# Designing a minibinder against an HD domain-containing protein

The target was an HD domain-containing protein from a Gemmatimonadota bacterium.

Target sequence: MAALVEEWADEMEVSPQERSRWLRAVWLHDALRDAPGTRGTTHGGAAADRAAQDGESDRGVLDAVRYHSSGYAGWDDVGKMLYLADFLEPGRRSRRKQRAKLAKRVPHDRDGVLREVVALQVRSRLRAGRTIHPLTVEFWNSLAER

Starting binder sequence: MSKDREKLYNKLQKELRKVLKTSDEIEMFIILRALVLLKNTDMSPEEVIEKVRKIYSDNPEKFDKVFKRVLS

Computed backbone of the complex, before any changes:
Amino acid sequence: MAALVEEWADEMEVSPQERSRWLRAVWLHDALRDAPGTRGTTHGGAAADRAAQDGESDRGVLDAVRYHSSGYAGWDDVGKMLYLADFLEPGRRSRRKQRAKLAKRVPHDRDGVLREVVALQVRSRLRAGRTIHPLTVEFWNSLAER
Amino acid sequence: MSKDREKLYNKLQKELRKVLKTSDEIEMFIILRALVLLKNTDMSPEEVIEKVRKIYSDNPEKFDKVFKRVLS
Repeated sequence: MAALVEEWADEMEVSPQERSRWLRAVWLHDALRDAPGTRGTTHGGAAADRAAQDGESDRGVLDAVRYHSSGYAGWDDVGKMLYLADFLEPGRRSRRKQRAKLAKRVPHDRDGVLREVVALQVRSRLRAGRTIHPLTVEFWNSLAER
Repeated sequence: MSKDREKLYNKLQKELRKVLKTSDEIEMFIILRALVLLKNTDMSPEEVIEKVRKIYSDNPEKFDKVFKRVLS
């Protein structure tokens, strides 16, 4: 996940400060990945609160972690990039060609890629008989019209 | 949930299963928005339909296609 985010940060020529924000979100997300048996918005909220207690003060980084599973219409670039990196990381075997093609579009059509990724995840959840978080629907609607 | 609201909910769930086969993203989210409103508010069926119409006003043809099937 970090390697993909670093590649995007280089290609998009973001400031060192913005690059640091993206990488902190990835590191906090990776710490959550090592916690077994927890998921959803409640898990992200506890992790964001823990990160704030540990010294993270950047609202965009905290919101990225807080809403990482559902998406959030109020995200800045940090949350959007973390969401994409989680879905598009190379370790996923299914749809490898599609994911690689989407990943190449991110620097130039980020919100277009986000709408496609959200729709793919929603479709997958619905086919598995799972519910869709209201924040995910709001997030999808907030994209591409900016 | 009232009987009228539950009837609309069930019709929307059936239509969602059909739309999943066609992979139309906009129709899928039209239906999902209506389902979320029914689950998370006390809006009447008419209020739900009108709110969803306004949210998706950029796609009136897809809105009409979904609700023509749902309300038939």

All structures and binding effects described here were computed rather than measured.

Round 1. Under the binder mutations L to K at position 37 and N to Y at position 40, predicted binding to the target was far worse. Both sites lay on the binder's helix 2, where L37 had made no lasting target contact and N40 had only grazed the target's P134. The variant could not be placed reliably on the target, and those sparse contacts did not explain why. The starting design remained the reference, the best design so far.

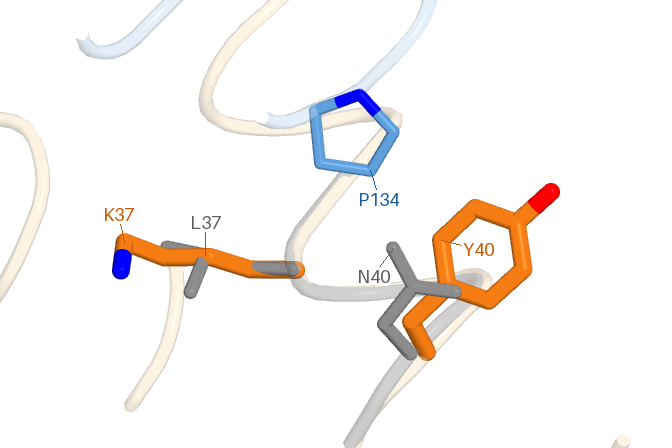
L to K at position 37 and N to Y at position 40 near target P134, overlaid on the earlier pose, with old side chains gray, new ones orange and target residues blue. These views use one predicted model apiece and draw its polar contacts as dashes; the text follows the consensus of the predictions, so the two can differ.

Round 2. Relative to the reference, D to N at position 58 and N to H at position 59 made a better predicted binder. In this binder loop, D58 had held a negative charge near the target's likewise negative E145. Neutral N58 only brushed that residue, while H59 gave it a hydrogen bond that N59 had not. Relief of repulsion, the new bond or both could have helped. This variant became the reference.

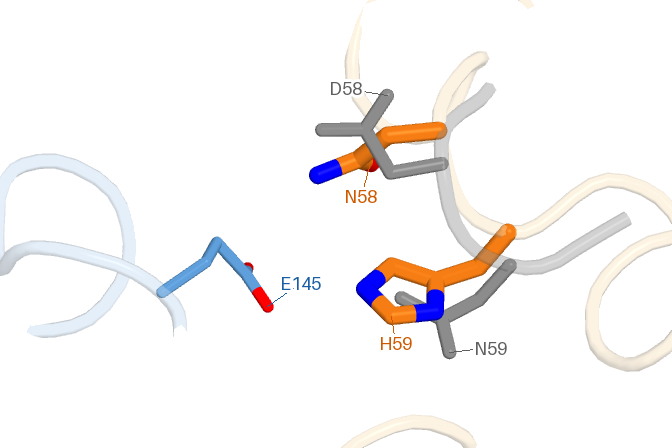
D to N at position 58 and N to H at position 59, beside target E145.

Round 3. The short version for S to Q at position 23 with F to Y at position 29: likely far worse binding. The binder's loop residue S23 had scarcely met the target's R123, but F29, on helix 2, had nestled against the target's A119, V122, V137 and W140. No dependable pose emerged, and both mutations were dropped. Tyrosine adds a hydroxyl that is costly to bury among nonpolar groups, making position 29 the likelier cause.

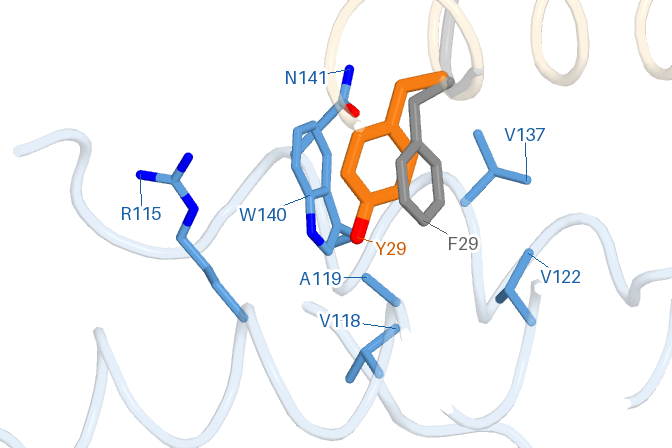
F to Y at position 29, overlaid on the earlier pose among target A119, V122, V137 and W140.

Round 4. With E to D at position 25 and N to Y at position 40, binding was predicted to be far better. On the binder's helix 2, D25 kept its predecessor's contact with the target's A119 and added a salt bridge to the target's R123. Aspartate carries the same charge on a shorter arm, which apparently suited that arginine. The binder's Y40 also rested on the target's P134, as aromatic rings often do on proline. The pair entered the reference, and its success pointed to K37 as the more probable trouble in round 1.

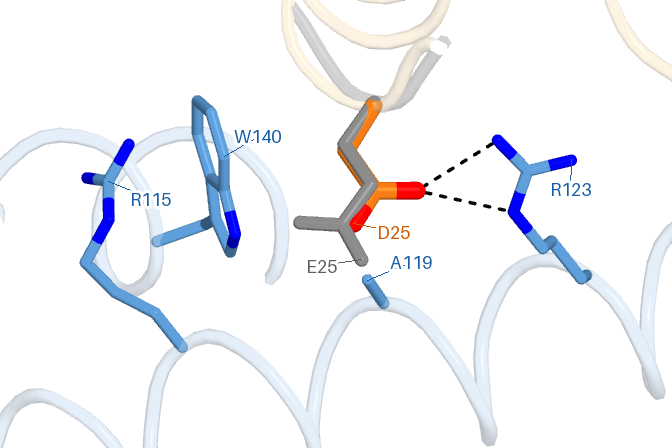
E to D at position 25, with target R115, A119, R123 and W140.

Round 5. Compared with the reference, R to F at position 33 and Y to F at position 40 gave a far poorer predicted binder. The binder's R33, on helix 2, had leaned on the target's V137, and its Y40 on the target's P134. The variant had no trustworthy pose and was discarded. A rigid ring may have fitted badly where flexible arginine had lain, though the lost hydroxyl at position 40 could also have mattered.

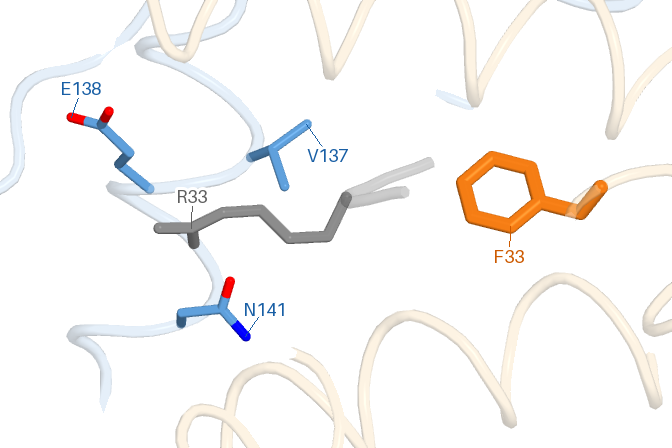
R to F at position 33, overlaid on the earlier pose near target V137, E138 and N141.

Round 6. In brief, R to H at position 33 with H to F at position 59 meant likely far worse binding. No convincing complex was obtained, so the reference stood. The binder again had a ring in place of the arginine that touched the target's V137, and F59 could not supply the hydrogen bond H59 had made to the target's E145. Either could have been responsible.

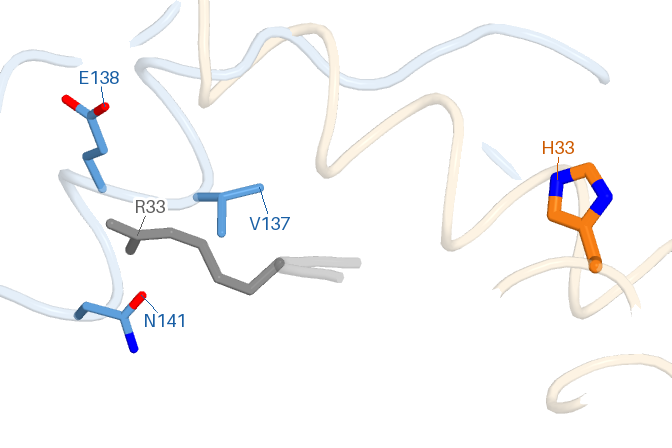
R to H at position 33, overlaid on the earlier pose near target V137, E138 and N141.

Round 7. Under M to Q at position 28 and I to M at position 55, modelled binding was far worse. The binder's M28, on helix 2, had lain across the target's A119, V122 and R123, whereas I55, on helix 3, had hardly reached the target's N141. The variant's placement was uncertain, and it was set aside. Putting a polar amide on that largely nonpolar surface seemed the more damaging change.

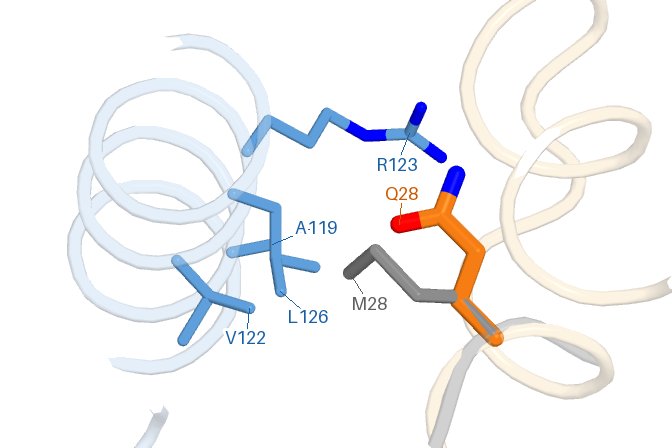
M to Q at position 28, overlaid on the earlier pose against target A119, V122, R123 and L126.

Round 8. Relative to the reference, R to N at position 33 and Y to F at position 56 made a better binder in the prediction. The binder's N33 still touched the target's V137 and now hydrogen-bonded to the target's N141. On binder helix 3, Y56 had bonded to N141, but F56 settled against the target's W140 instead. The binder's I26 also gained contact with W140, and its V36 with V137. The mutations seemed complementary, one taking over the polar partner while the other offered a ring to tryptophan. Both were carried into the new reference.

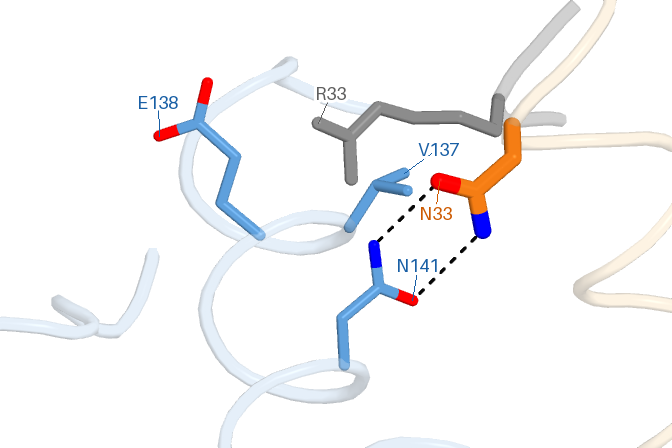
R to N at position 33, with target V137, E138 and N141.

Round 9. The short version for D to W at position 24 with F to Y at position 29: likely far worse binding. The binder's loop residue D24 had made only glancing contact with the target's R123. As in round 3, a variant carrying Y29 found no reliable pose, adding to the suspicion that the nonpolar patch beside the target's W140 disfavored a hydroxyl. The bulky new tryptophan could not be excluded as a cause. Neither mutation was kept.

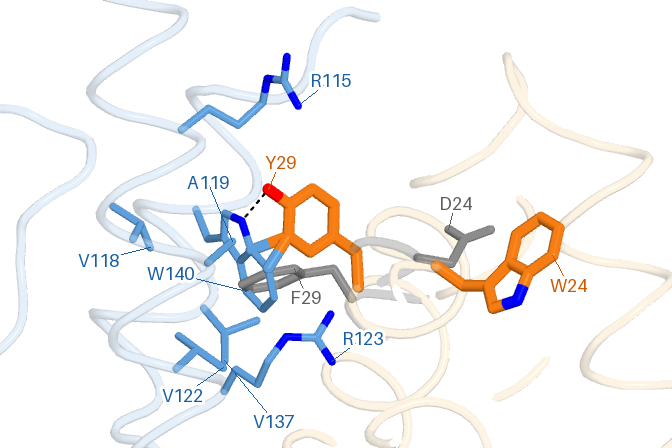
D to W at position 24 and F to Y at position 29, with target A119, V122, R123, V137 and W140.

Round 10. Under Y to N at position 40 and F to M at position 67, predicted binding was essentially unaffected. Restoring the binder's N40 reduced the contact with the target's P134 to a light touch, and position 67, on helix 4, had no persistent target contact with either side chain. The ring at position 40 thus looked dispensable, suggesting that D25 had supplied most of the gain in round 4. The reference was unchanged.

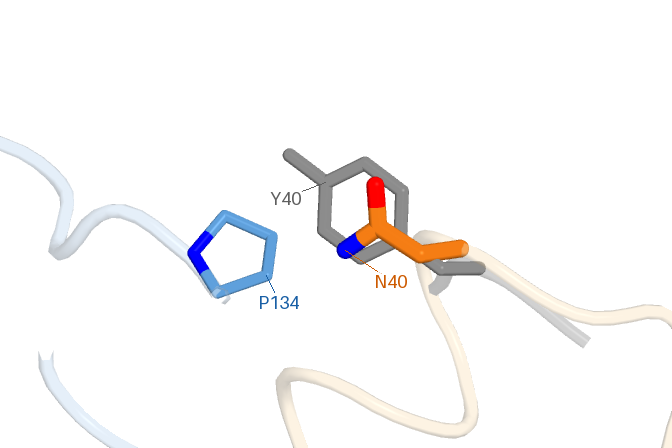
Y to N at position 40, beside target P134.

Round 11. Against the reference, I to E at position 26 and M to D at position 28 yielded a poorer predicted binder. On binder helix 2, E26 stayed against the target's W140 and formed a salt bridge to the target's R115, while D28 formed one to the target's R123. However, D28 gave up methionine's packing on the target's A119 and V122, and the binder's T22 lost a backbone hydrogen bond to R123. Charged groups pay to shed water, and the new salt bridges apparently did not cover the losses. The pair was rejected.

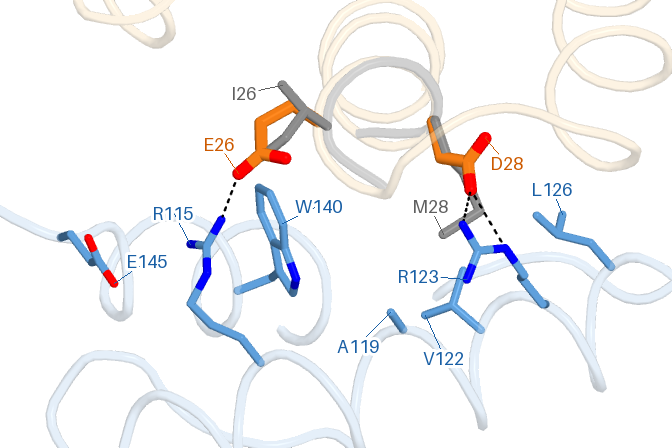
I to E at position 26 and M to D at position 28, with target R115, A119, V122, R123 and W140.

Round 12. In short, M to A at position 28 with Y to F at position 40 meant likely far worse binding. The variant lacked a credible pose and was dropped. Alanine was probably too small to cover the target's A119, V122 and R123 as the binder's M28 had. Still, F40, by the target's P134, had also been present in round 5, so it remained a suspect.

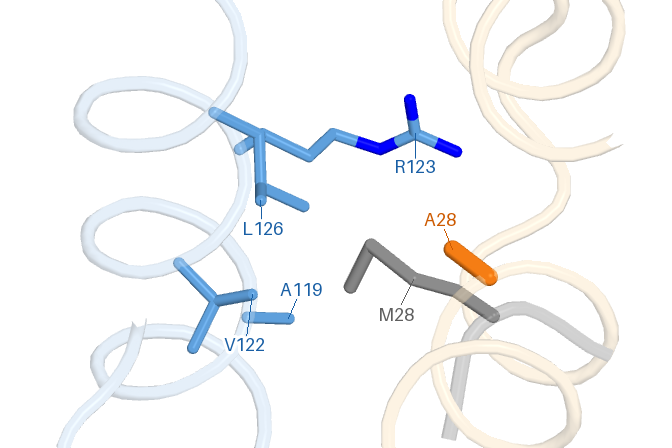
M to A at position 28, with target A119, V122, R123 and L126.

Round 13. With F to Y at position 29 and N to G at position 33, computed binding was far worse. Once more a binder carrying Y29 could not be positioned with confidence. Glycine also removed the side chain that had met the target's V137 and N141, and it tends to loosen helices, so both mutations were plausible causes. The reference stayed.

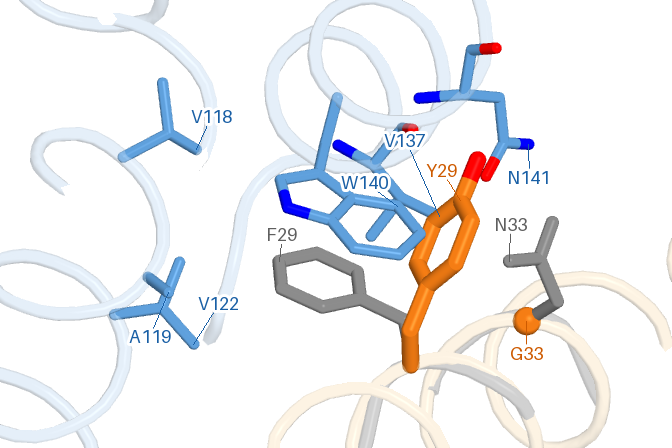
F to Y at position 29 and N to G at position 33, overlaid on the earlier pose near target V122, V137, W140 and N141.

Round 14. Relative to the reference, V to H at position 36 and F to M at position 67 made an equivalent predicted binder. On binder helix 2, V36 had touched the target's P134 and V137. H36 kept the V137 contact, reached the target's I132 and hydrogen-bonded to its backbone, but the binder's F29 and N33 lost touch with V137. Gains and losses seemed to cancel, with M67 again making no lasting contact. The variant was not adopted.

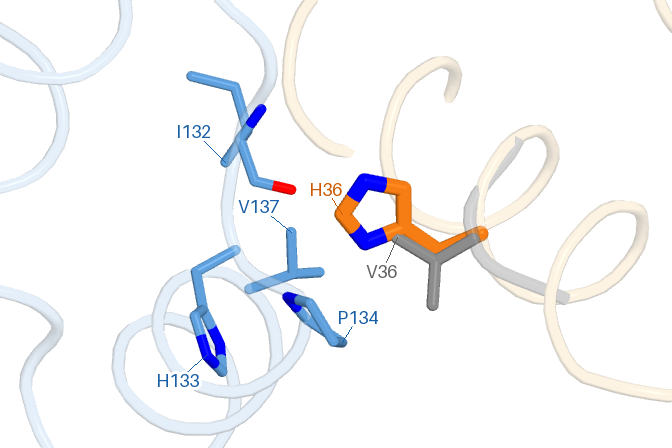
V to H at position 36, with target I132, H133, P134 and V137.

Round 15. The short version for S to Y at position 23 with F to I at position 29: likely worse binding. The binder's Y23 lay against the target's R123, with a backbone hydrogen bond to it and another hydrogen bond to the target's R127. Yet the binder's I29 met only the target's W140 and N141, abandoning A119, V122 and V137. Nearby contacts rearranged, and the binder's I26 left W140. Isoleucine, though nonpolar, seemed the wrong shape to replace the flat ring. The reference held.

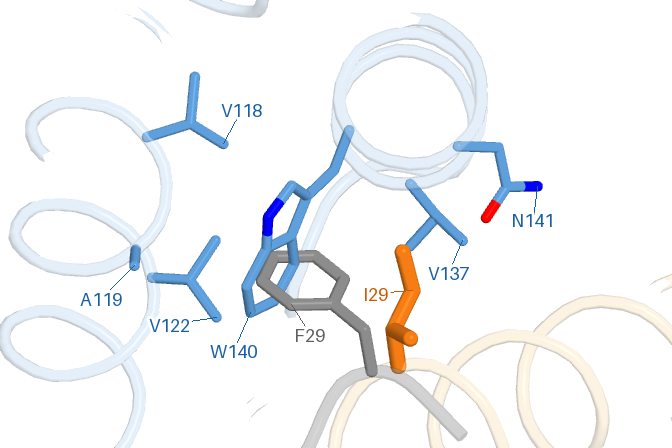
F to I at position 29, with target A119, V122, V137, W140 and N141.

Round 16. Under F to H at position 29 and L to E at position 32, binding was expected to be far worse. The binder's L32, on helix 2, had covered the target's L126 and I132, next to the patch occupied by F29. No well-defined pose was found, and the variant was discarded. A polar ring and a negative charge were both probably ill suited to this oily surface.

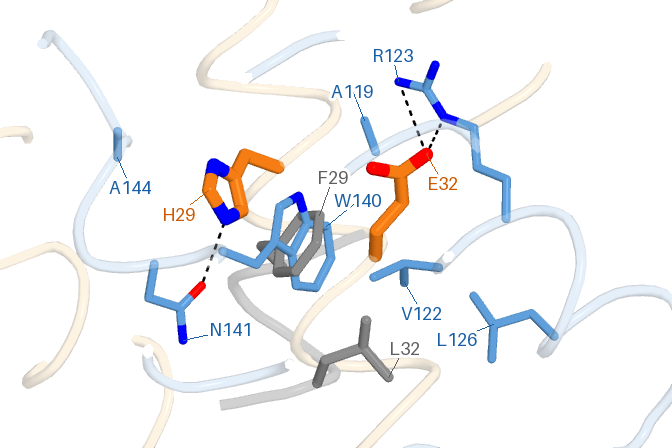
F to H at position 29 and L to E at position 32, with target A119, V122, L126 and W140.

Round 17. Compared with the reference, L to I at position 16 and K to E at position 39 gave an equivalent predicted binder. On binder helix 1, I16 touched the target's L126 just as leucine had. On helix 2, K39 had merely skimmed the target's T131, and E39 made no stable contact. A conservative swap and a peripheral charge reversal were apparently tolerated, but the reference was retained.

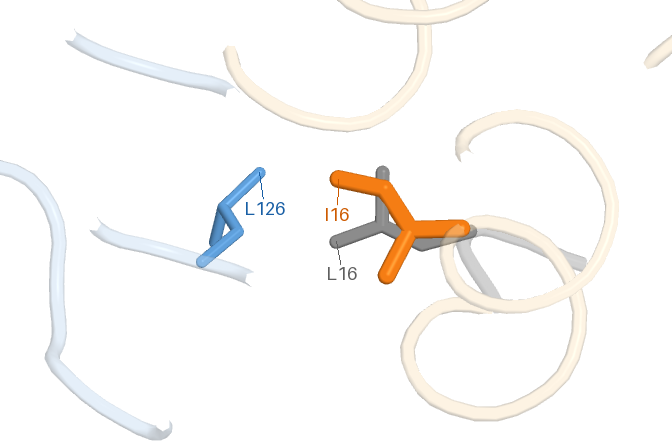
L to I at position 16, beside target L126.

Round 18. In brief, F to I at position 29 with N to E at position 33 meant likely worse binding. The binder's E33 preserved the contact with the target's V137 and the hydrogen bond to the target's N141. The binder's I29 again touched only the target's W140 and N141, and although its L20 and D25 gained contacts, its D25 and M28 both left the target's A119. The resemblance to round 15 implicated isoleucine, and neither mutation was kept.

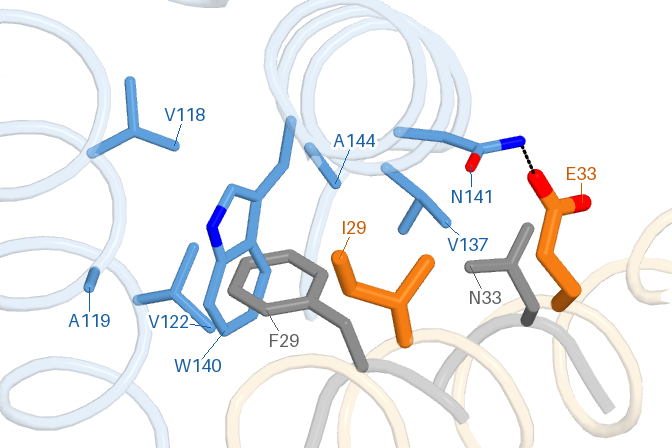
F to I at position 29 and N to E at position 33, with target A119, V122, V137, W140 and N141.

The best design overall was the reference from round 8, predicted to bind far better than the start and with a confidently modelled interface. It carried the new residues D25, N33, Y40, F56, N58 and H59, although H59's bond to the target's E145 was no longer among its steady contacts.

Final binder sequence: MSKDREKLYNKLQKELRKVLKTSDDIEMFIILNALVLLKYTDMSPEEVIEKVRKIFSNHPEKFDKVFKRVLS

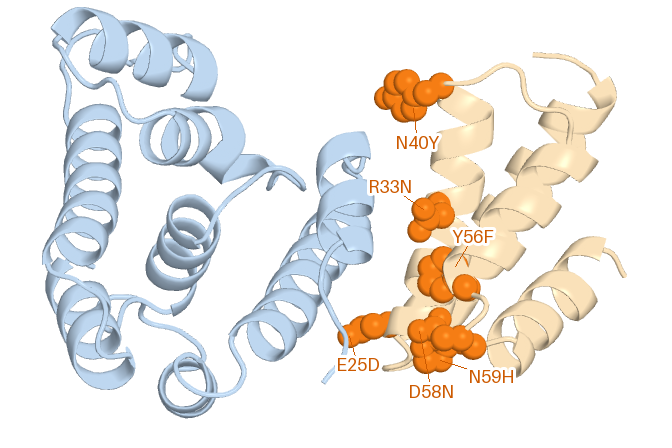
The final complex, with the target pale blue, the binder pale orange and side chains that differ from the start as orange spheres.

The predictions favored a nonpolar core on binder helix 2: phenylalanine at 29 against the target's A119, V122, V137 and W140, methionine at 28 across A119, V122 and R123, and leucine at 32 on L126 and I132. Around it, the binder's L16 and L20 covered the target's L126, and its I26 and F56 met the target's W140. The favored polar contacts were a short acid at binder position 25 for the target's R123 and a small amide at 33 for the target's N141, with a neutral loop in place of an acid near the target's E145.

Binder positions 16, 36, 39 and 67 tolerated the changes tried, and 40 accepted tyrosine or asparagine. The predictions argued against replacing F29, making 28 or 32 polar, shrinking 28, placing a ring or glycine at 33, and probably lysine at 37, though each was tested only alongside another mutation. Extra salt bridges and hydrogen bonds did not improve predicted binding when core packing was given up.